The antibody Fv followed here covers a small, largely helical patch on a bacterial Trp operon repressor homolog. The patch begins in a short loop and continues over neighbouring helices, mixing charged side chains with nonpolar ones.

Target sequence: MKPHWHKFLSLCLKAKNQTELSQLLDCFLTIEEKNDIADRYTIIQELLKEKLTQRDIALKYHVSIAKITRGSNALKSLSDNTIQFLKKNMVS

Starting heavy and light variable domains: VH: QVQLQQSGAELMKPGASVKISCKATGYSSTSYSMAWVKQRPGHGLEWIGEIFQDSGRTNYNEKFKGKATFTADTSSNTAYMQLSSLTSEDSAVYYCARSAGRQQVIQYWGQGTTLTVSS VL: DIQMTQTTSSLSASLGDRVTISCRASQDIEKILNWYQQKPDGTVKLLIYYANKLQSGVPSRFSGSGSGTDYSLTISNLEQEDIATYFCQQMASLRLTFGGGTKLEIK

Backbone model:
């Protein structure tokens, strides 16, 4: 992990609300990168619901199979505690 | 665990329509898709499309739009493919195939249904 | 569409041989590739998924490898029951495509 990643996370934690965080992230993320994060959020949310097949998610949301696969692999690397946190905050 | 049984061979005339069935037996608690595949001698395997069990959405190969129509009857665990306006080019063996496992890979295949279209 | 090419349409080998069947994709498919066996009676069976993962119940003499655009299926210690046609198939796009198949015969 590059050392400035930790500094970036620390900077994000200084934002007091969504407006400040959004303005901060405008400095670091392009429109395309924001869209990729939004796609990743949708993919993770649908994968955690365990309702639709991966291919059905790709079809429904017009995202590539490659993005679905990367999202699925990202979930497999997470601790059980992190998975439960995501389920609580992204599903229901 | 899942077994797929397809309807029997069909002999059809040009211009007719035919409906091939694919009945699933066995239990699965995961969402799946049912794919349909065409095989002609010398042409290999062609994916026609799929129907998603949970949503009912269909995803057709553009080559087969207007030719093939997928439906399913969840009460009988049976998927159907209708082929319309038959020509000799539709003569082939047709397979249904179902996804399974965490990767939802096509794993279970039916035995195939031979369609012969002759004048 | 992602084109899948199996350059060798027919292959002859002896019992006990090691056989390698090649498959090339027209673009990077990120290992989202499966191998299927079709027996002469038409029965189709999944062998390998995600380029190199062996499906349950498939003999360990089957293995898969590759990345990017180039993939292969290897059969070690060829047996009579391995007479079949072998197809690769990509799932990297919403439109699935198969390779043309490689027919394996025992000489």

Residues are numbered sequentially along each chain, not by an antibody numbering scheme. All structures and binding effects here are model predictions, and experiments might show otherwise.

At the start, target R55 forms a salt bridge with heavy E50, lies against heavy F52 and light L96, and hydrogen-bonds to the backbone of light S93 and L94. Target D56 pairs with heavy S55 and R57, while target L59 meets heavy F52, heavy R57 and light L94. Farther out, heavy D54 pairs with target K51 and light E30 with target R70. This design is the first running best.

The complex between the target and the heavy G101R variant is predicted to hold about as tightly as the running best. The glycine, in CDR-H3, has no lasting contact. The arginine lies along target E50, L52 and T53, forms a salt bridge with that E50, and makes a backbone-to-backbone hydrogen bond with target Q54. The cost of ordering a long, flexible side chain may cancel what these contacts offer. The starting design stays.

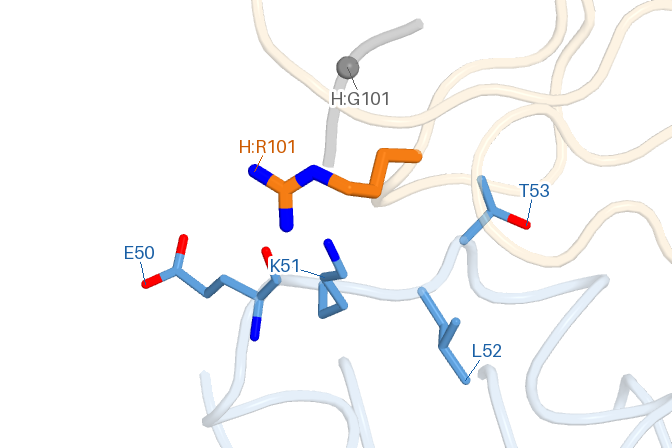
Heavy G101R beside target E50, K51, L52 and T53, with the old binder laid onto the new pose, the old side chain gray, the new one orange and target residues blue. Each close-up shows one of several predicted models, with close polar atoms joined by dashes; the text counts only contacts that most of the models share.

For heavy S55R with light I32H/L94Y, predicted binding deteriorates sharply relative to the running best. Before the changes, heavy S55 hydrogen-bonds to target D56, light I32 rests on target T69, and light L94 fits against target A58 and L59. The variant cannot be placed reliably, so its contacts are unknown. Crowding by the larger arginine or tyrosine is plausible, but no single change can be blamed, and none is kept.

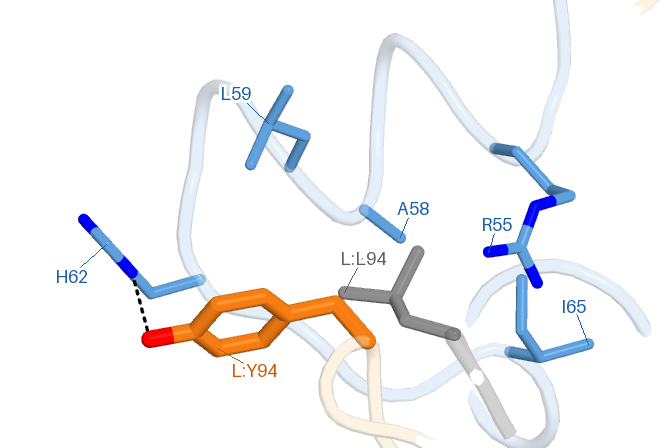
Light L94Y with target R55, A58, L59, H62 and I65.

Next to the running best, the variant with heavy R57H and light S93A/R95W is expected to bind far worse. Heavy R57, in CDR-H2, bridges to target D56 and lies across target L59 and K60; histidine is shorter and mostly uncharged. In CDR-L3, light S93 binds target R55 through its backbone, and light R95 only grazes it. No dependable pose emerges to tell the effects apart, and the design is dropped.

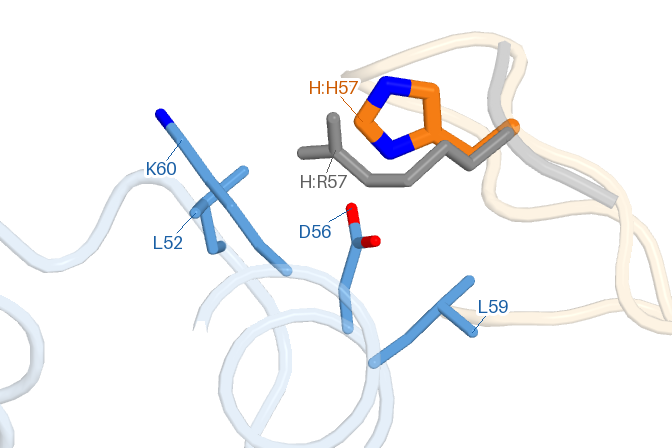
Heavy R57H with target L52, D56, L59 and K60.

The complex with heavy Y32M/R57I and light S93L is predicted to be much weaker than that of the running best. Heavy Y32 only brushes target T53 to begin with. Isoleucine at heavy 57 cannot supply the salt bridge to target D56, and leucine adds bulk at light 93, close to target R55. Either could matter, but the placement is too uncertain to say. The running best is unchanged.

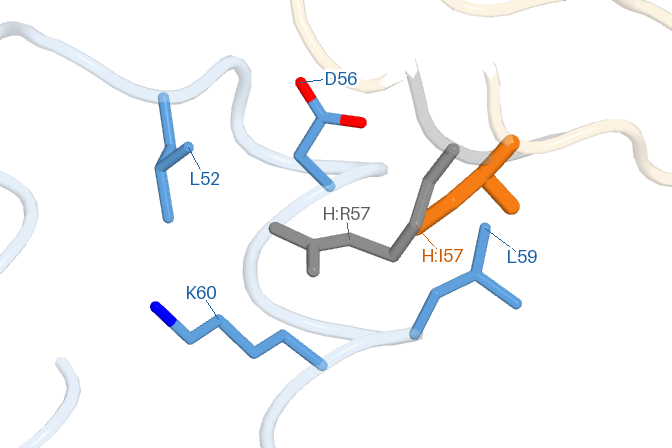
Heavy R57I with target L52, D56, L59 and K60.

With heavy F52L/R57G and light E30P, modelled binding falls far below the running best. The heavy F52 ring spans target T53, R55, D56 and L59, a surface leucine would probably cover less fully. The other changes remove the side chains that pair with target D56 and R70. With so much taken away together and no settled pose, the causes stay entangled and the design is set aside.

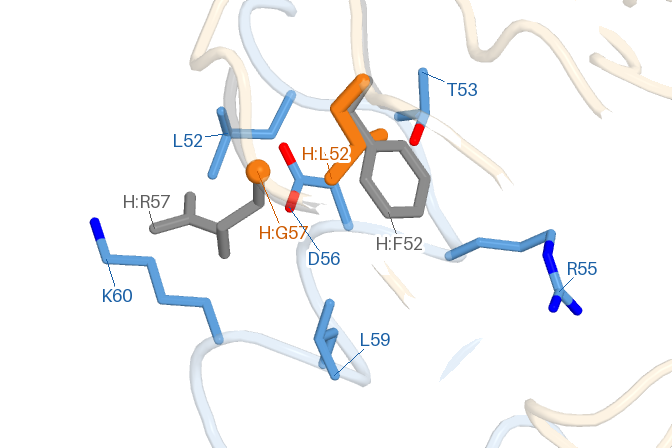
Heavy F52L/R57G with target L52, T53, R55, D56, L59 and K60, the variant laid onto the earlier design's pose.

Compared with the running best, the heavy S99E variant is predicted to bind the target better. The serine, at the base of CDR-H3, makes no persistent contact, whereas the longer, negatively charged glutamate forms a salt bridge with target R55. An arginine can engage carboxylates on more than one side, so E99 likely complements heavy E50. This design becomes the running best.

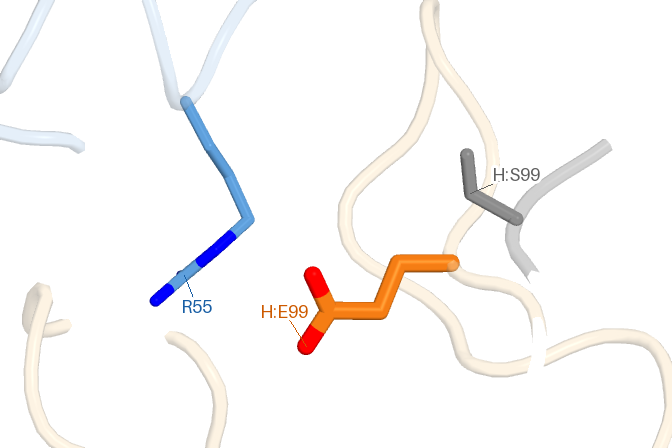
Heavy S99E with target R55.

The heavy E99G complex is computed to bind much less tightly than the running best. Glycine gives up the salt bridge and has no regular contact of its own. Heavy A100 moves against target R55, while heavy S31 loses its hydrogen bond to the backbone of target K51. Glutamate outperforms both serine and glycine here, which suggests that its charge and reach matter. E99 stays.

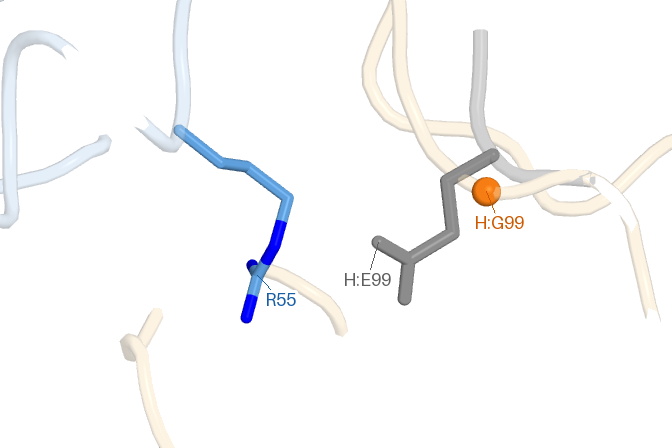
Heavy E99G with target R55.

For heavy G101N with light S93A/L94F, predicted binding drops steeply from the running best. In that design, heavy G101 shares a backbone hydrogen bond with target Q54, light S93 and L94 offer their backbone to target R55, and the leucine side chain nestles against target R55, A58 and L59. A rigid phenyl ring may fit there poorly, though the variant yields no trustworthy pose to check. Nothing is carried forward.

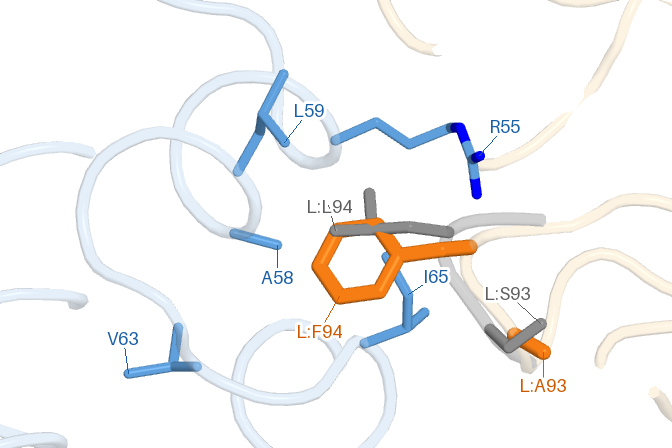
Light S93A/L94F with target R55, A58, L59, V63 and I65.

Beside the running best, the variant with heavy F52W/S55N and light L96W is expected to bind far more weakly. Heavy W52 keeps the phenylalanine's contacts with target R55, D56 and L59 and adds a hydrogen bond to target T53. Heavy N55 still bonds to target D56, and light W96 presses on target R55, which the leucine only skims in the running best. Light Y50 gains target T69 and N73, while light M91 leaves target R55 and heavy R57 leaves target K60. These contacts do not explain so large a loss, though two tryptophans might strain the site. The design is not kept.

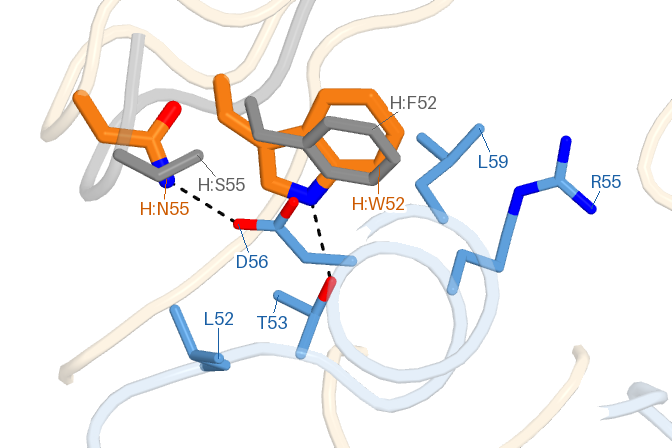
Heavy F52W/S55N with target L52, T53, R55, D56 and L59.

The complex with heavy R57G/Q103A and light L94Y is predicted to be far less stable than that of the running best. Heavy Q103 has only a glancing contact with target Q54, but heavy R57 and light L94 both help cover target L59. Stripping one side chain and enlarging the other could spoil that fit. The variant's position is unresolved, and the running best stands.

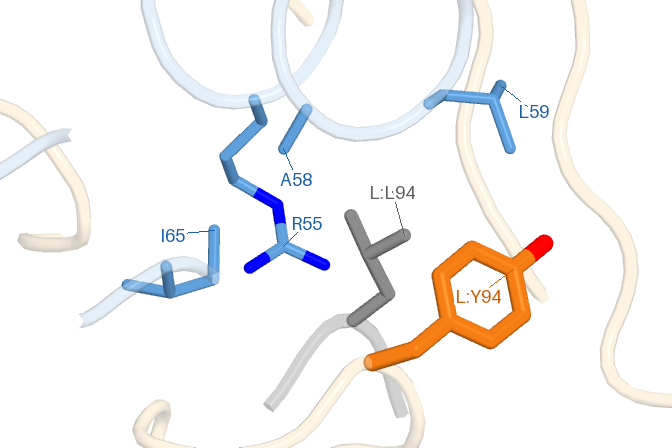
Light L94Y with target R55, A58, L59 and I65, the variant laid onto the earlier design's pose.

With heavy S55N/R57Y and light L94P, computed binding deteriorates greatly against the running best. Asparagine can in principle replace the serine's hydrogen bond to target D56, but tyrosine cannot replace the arginine's charge. Proline restricts the light-chain backbone where it meets target R55. No credible pose is available to test these ideas, and the changes are discarded.

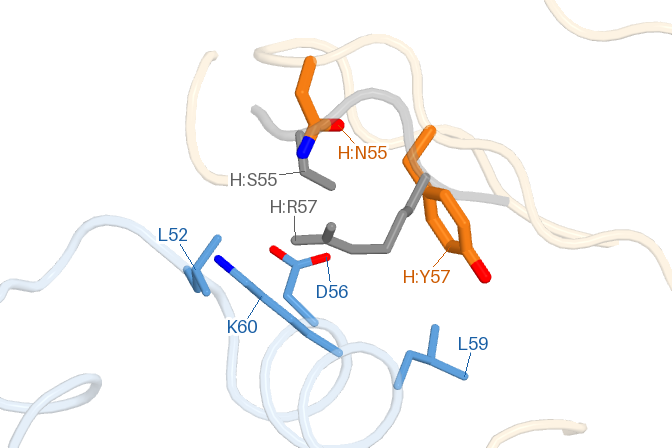
Heavy S55N/R57Y with target L52, D56, L59 and K60.

Next to the running best, the variant with heavy R57L/G101R and light E30D is predicted to bind worse. Heavy L57 still touches target L59 and K60 but loses the salt bridge to target D56. Heavy R101 keeps the backbone bond to target Q54 and adds contact with target E50 and T53. The shorter light D30 no longer reaches target R70, and light L94 slips off target A58 and L59. The lost charge pairs and loosened nonpolar contact may all contribute. The running best is retained.

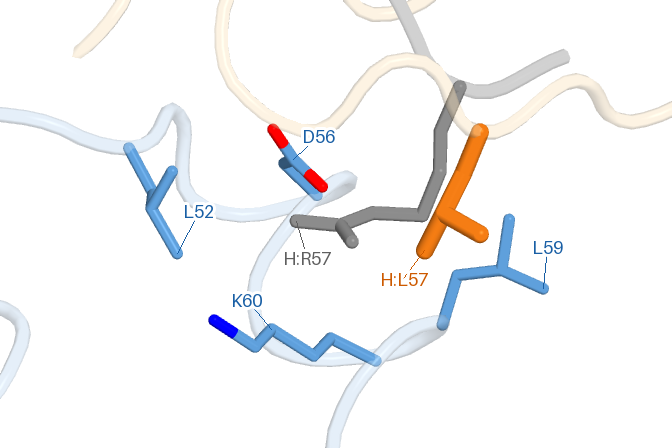
Heavy R57L with target L52, D56, L59 and K60.

The complex with heavy D54Y and light E30I/M91A is predicted to bind more tightly than the running best. By now heavy D54 touches target K51 without a salt bridge, and the broader tyrosine covers both K51 and L52. Light I30 trades the salt bridge to target R70 for nonpolar contact with target A66. Light A91 only skims target R55 and I65, where methionine leaned on R55. Meanwhile heavy E99 settles against target R55, and heavy Q104 reaches target Q54 and hydrogen-bonds to target T69. Better nonpolar coverage at the edges and more room at the centre could both help, but the changes are not tested separately. All three enter the new running best.

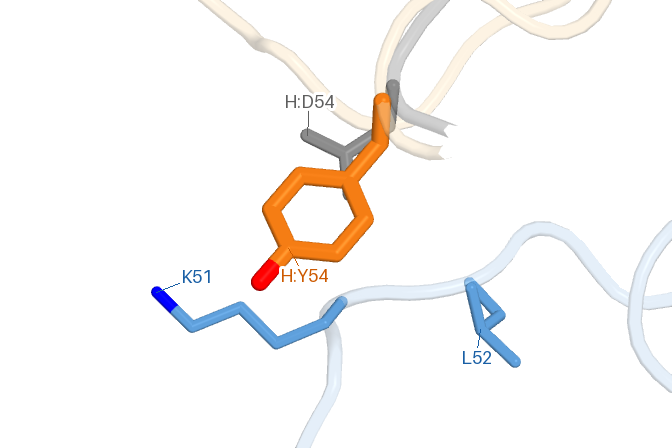
Heavy D54Y with target K51 and L52.

For heavy S29F/G101R/R102N, predicted binding improves on the running best. Heavy 29 stays clear of the target as either residue. Heavy R101 keeps the backbone bond to target Q54, lies on target T53, and hydrogen-bonds to the backbone of target E50 and L52. Heavy N102 gives up the arginine's salt bridge to target E50 but preserves its own backbone bond to target Q54.

Nearby, heavy N59 meets target L59, heavy Q104 bonds to target R55, and light L94 reaches target I65, while heavy F52, E99 and Q104 lose some close contact. Since G101R alone was neutral earlier, any benefit from it probably depends on its surroundings. The set is carried forward as the running best.

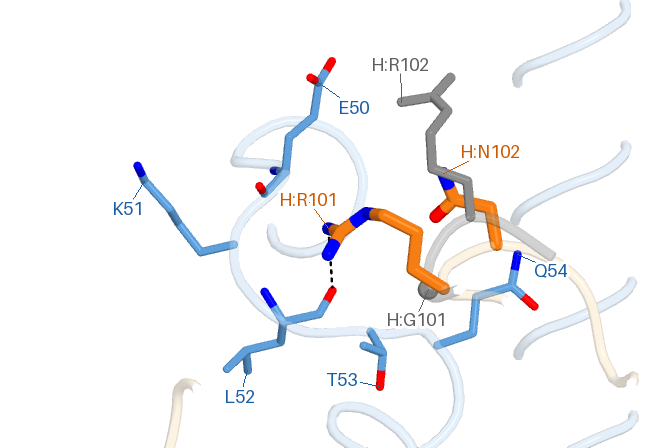
Heavy G101R/R102N with target E50, K51, L52, T53 and Q54.

Against the running best, the variant with heavy S31A/A100S and light L96P is expected to bind much worse. Heavy S31 hardly meets target T53 and heavy A100 has no stable contact, whereas light L96 now sits directly against target R55. That makes the proline the likeliest cause, although the variant has no reliable pose. It is not adopted.

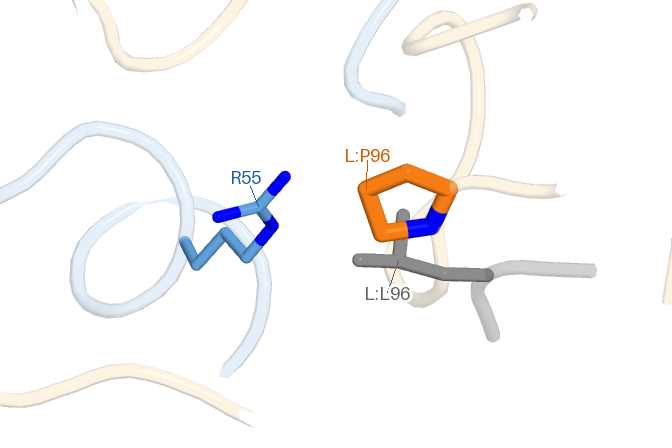
Light L96P with target R55.

The complex with light L96P alone is predicted to bind far less tightly than the running best. Its placement is again uncertain, so this change suffices for a large loss without the heavy-chain changes. Proline probably removes the leucine's support for target R55 and may distort CDR-L3. L96 stays.

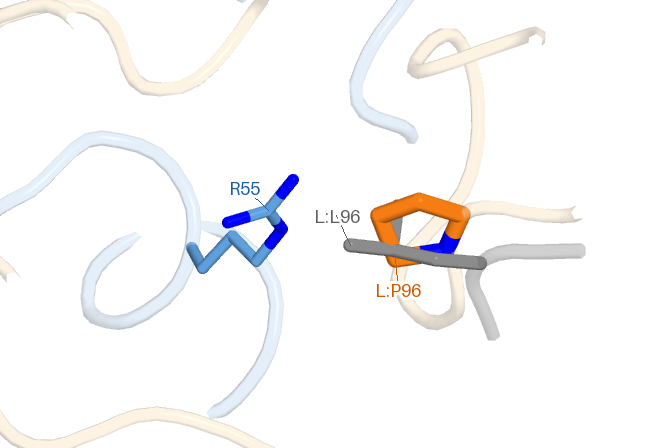
Light L96P with target R55.

With light L94T, modelled binding declines sharply from the running best. Threonine still touches target R55 and L59, but loses target A58 and I65 and the backbone hydrogen bond to R55. Heavy F52 shifts from target R55, D56 and L59 to T53, which heavy Q103 also engages. The short, polar side chain apparently fills the leucine's place poorly and lets the interface slide. L94 stays.

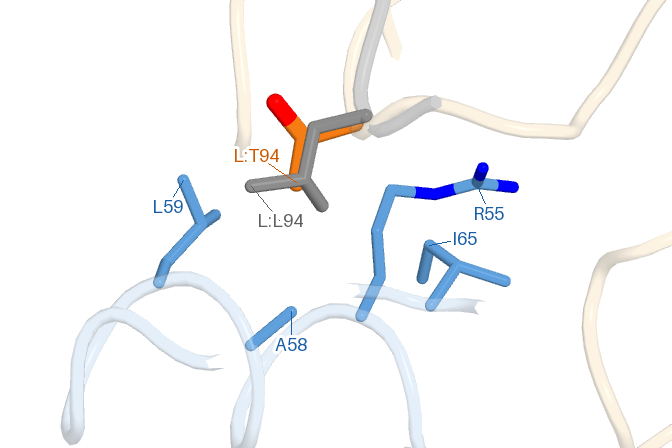
Light L94T with target R55, A58, L59 and I65.

The best design overall carries heavy S29F/D54Y/S99E/G101R/R102N and light E30I/M91A. It is predicted to bind far better than the start, with a confidently modelled interface.

Final sequences: VH: QVQLQQSGAELMKPGASVKISCKATGYSFTSYSMAWVKQRPGHGLEWIGEIFQYSGRTNYNEKFKGKATFTADTSSNTAYMQLSSLTSEDSAVYYCAREARNQQVIQYWGQGTTLTVSS VL: DIQMTQTTSSLSASLGDRVTISCRASQDIIKILNWYQQKPDGTVKLLIYYANKLQSGVPSRFSGSGSGTDYSLTISNLEQEDIATYFCQQAASLRLTFGGGTKLEIK

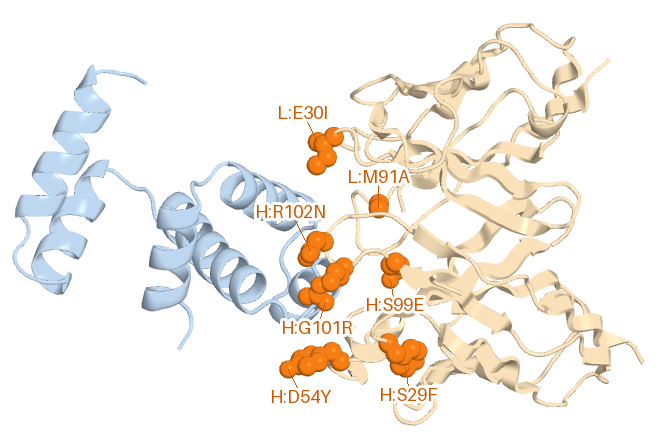
The whole final complex, with the target pale blue, the binder pale orange and side chains that differ from the start as orange spheres.

The predictions favor a binder built around target R55, with glutamates at heavy 50 and 99 for its charge, heavy F52 and light L96 along its side, and the CDR-L3 backbone positioned for hydrogen bonding. Leucine at light 94 suits the nonpolar surface of target A58, L59 and I65. Target D56 appears best served by a hydrogen-bond donor at heavy 55 and arginine at heavy 57, although these positions are only changed in combinations.

At the edges, the favored design puts an aromatic ring at heavy 54 over target K51 and L52, a nonpolar residue at light 30 by target A66, a small one at light 91, and arginine at heavy 101 along the target loop's backbone. Each is supported only as part of a group, and the outer salt bridges to target E50 and R70 seem negotiable. The predictions argue most directly against glycine at heavy 99, threonine at light 94 and proline at light 96, and more tentatively against larger aromatic side chains crowded around target R55 and L59.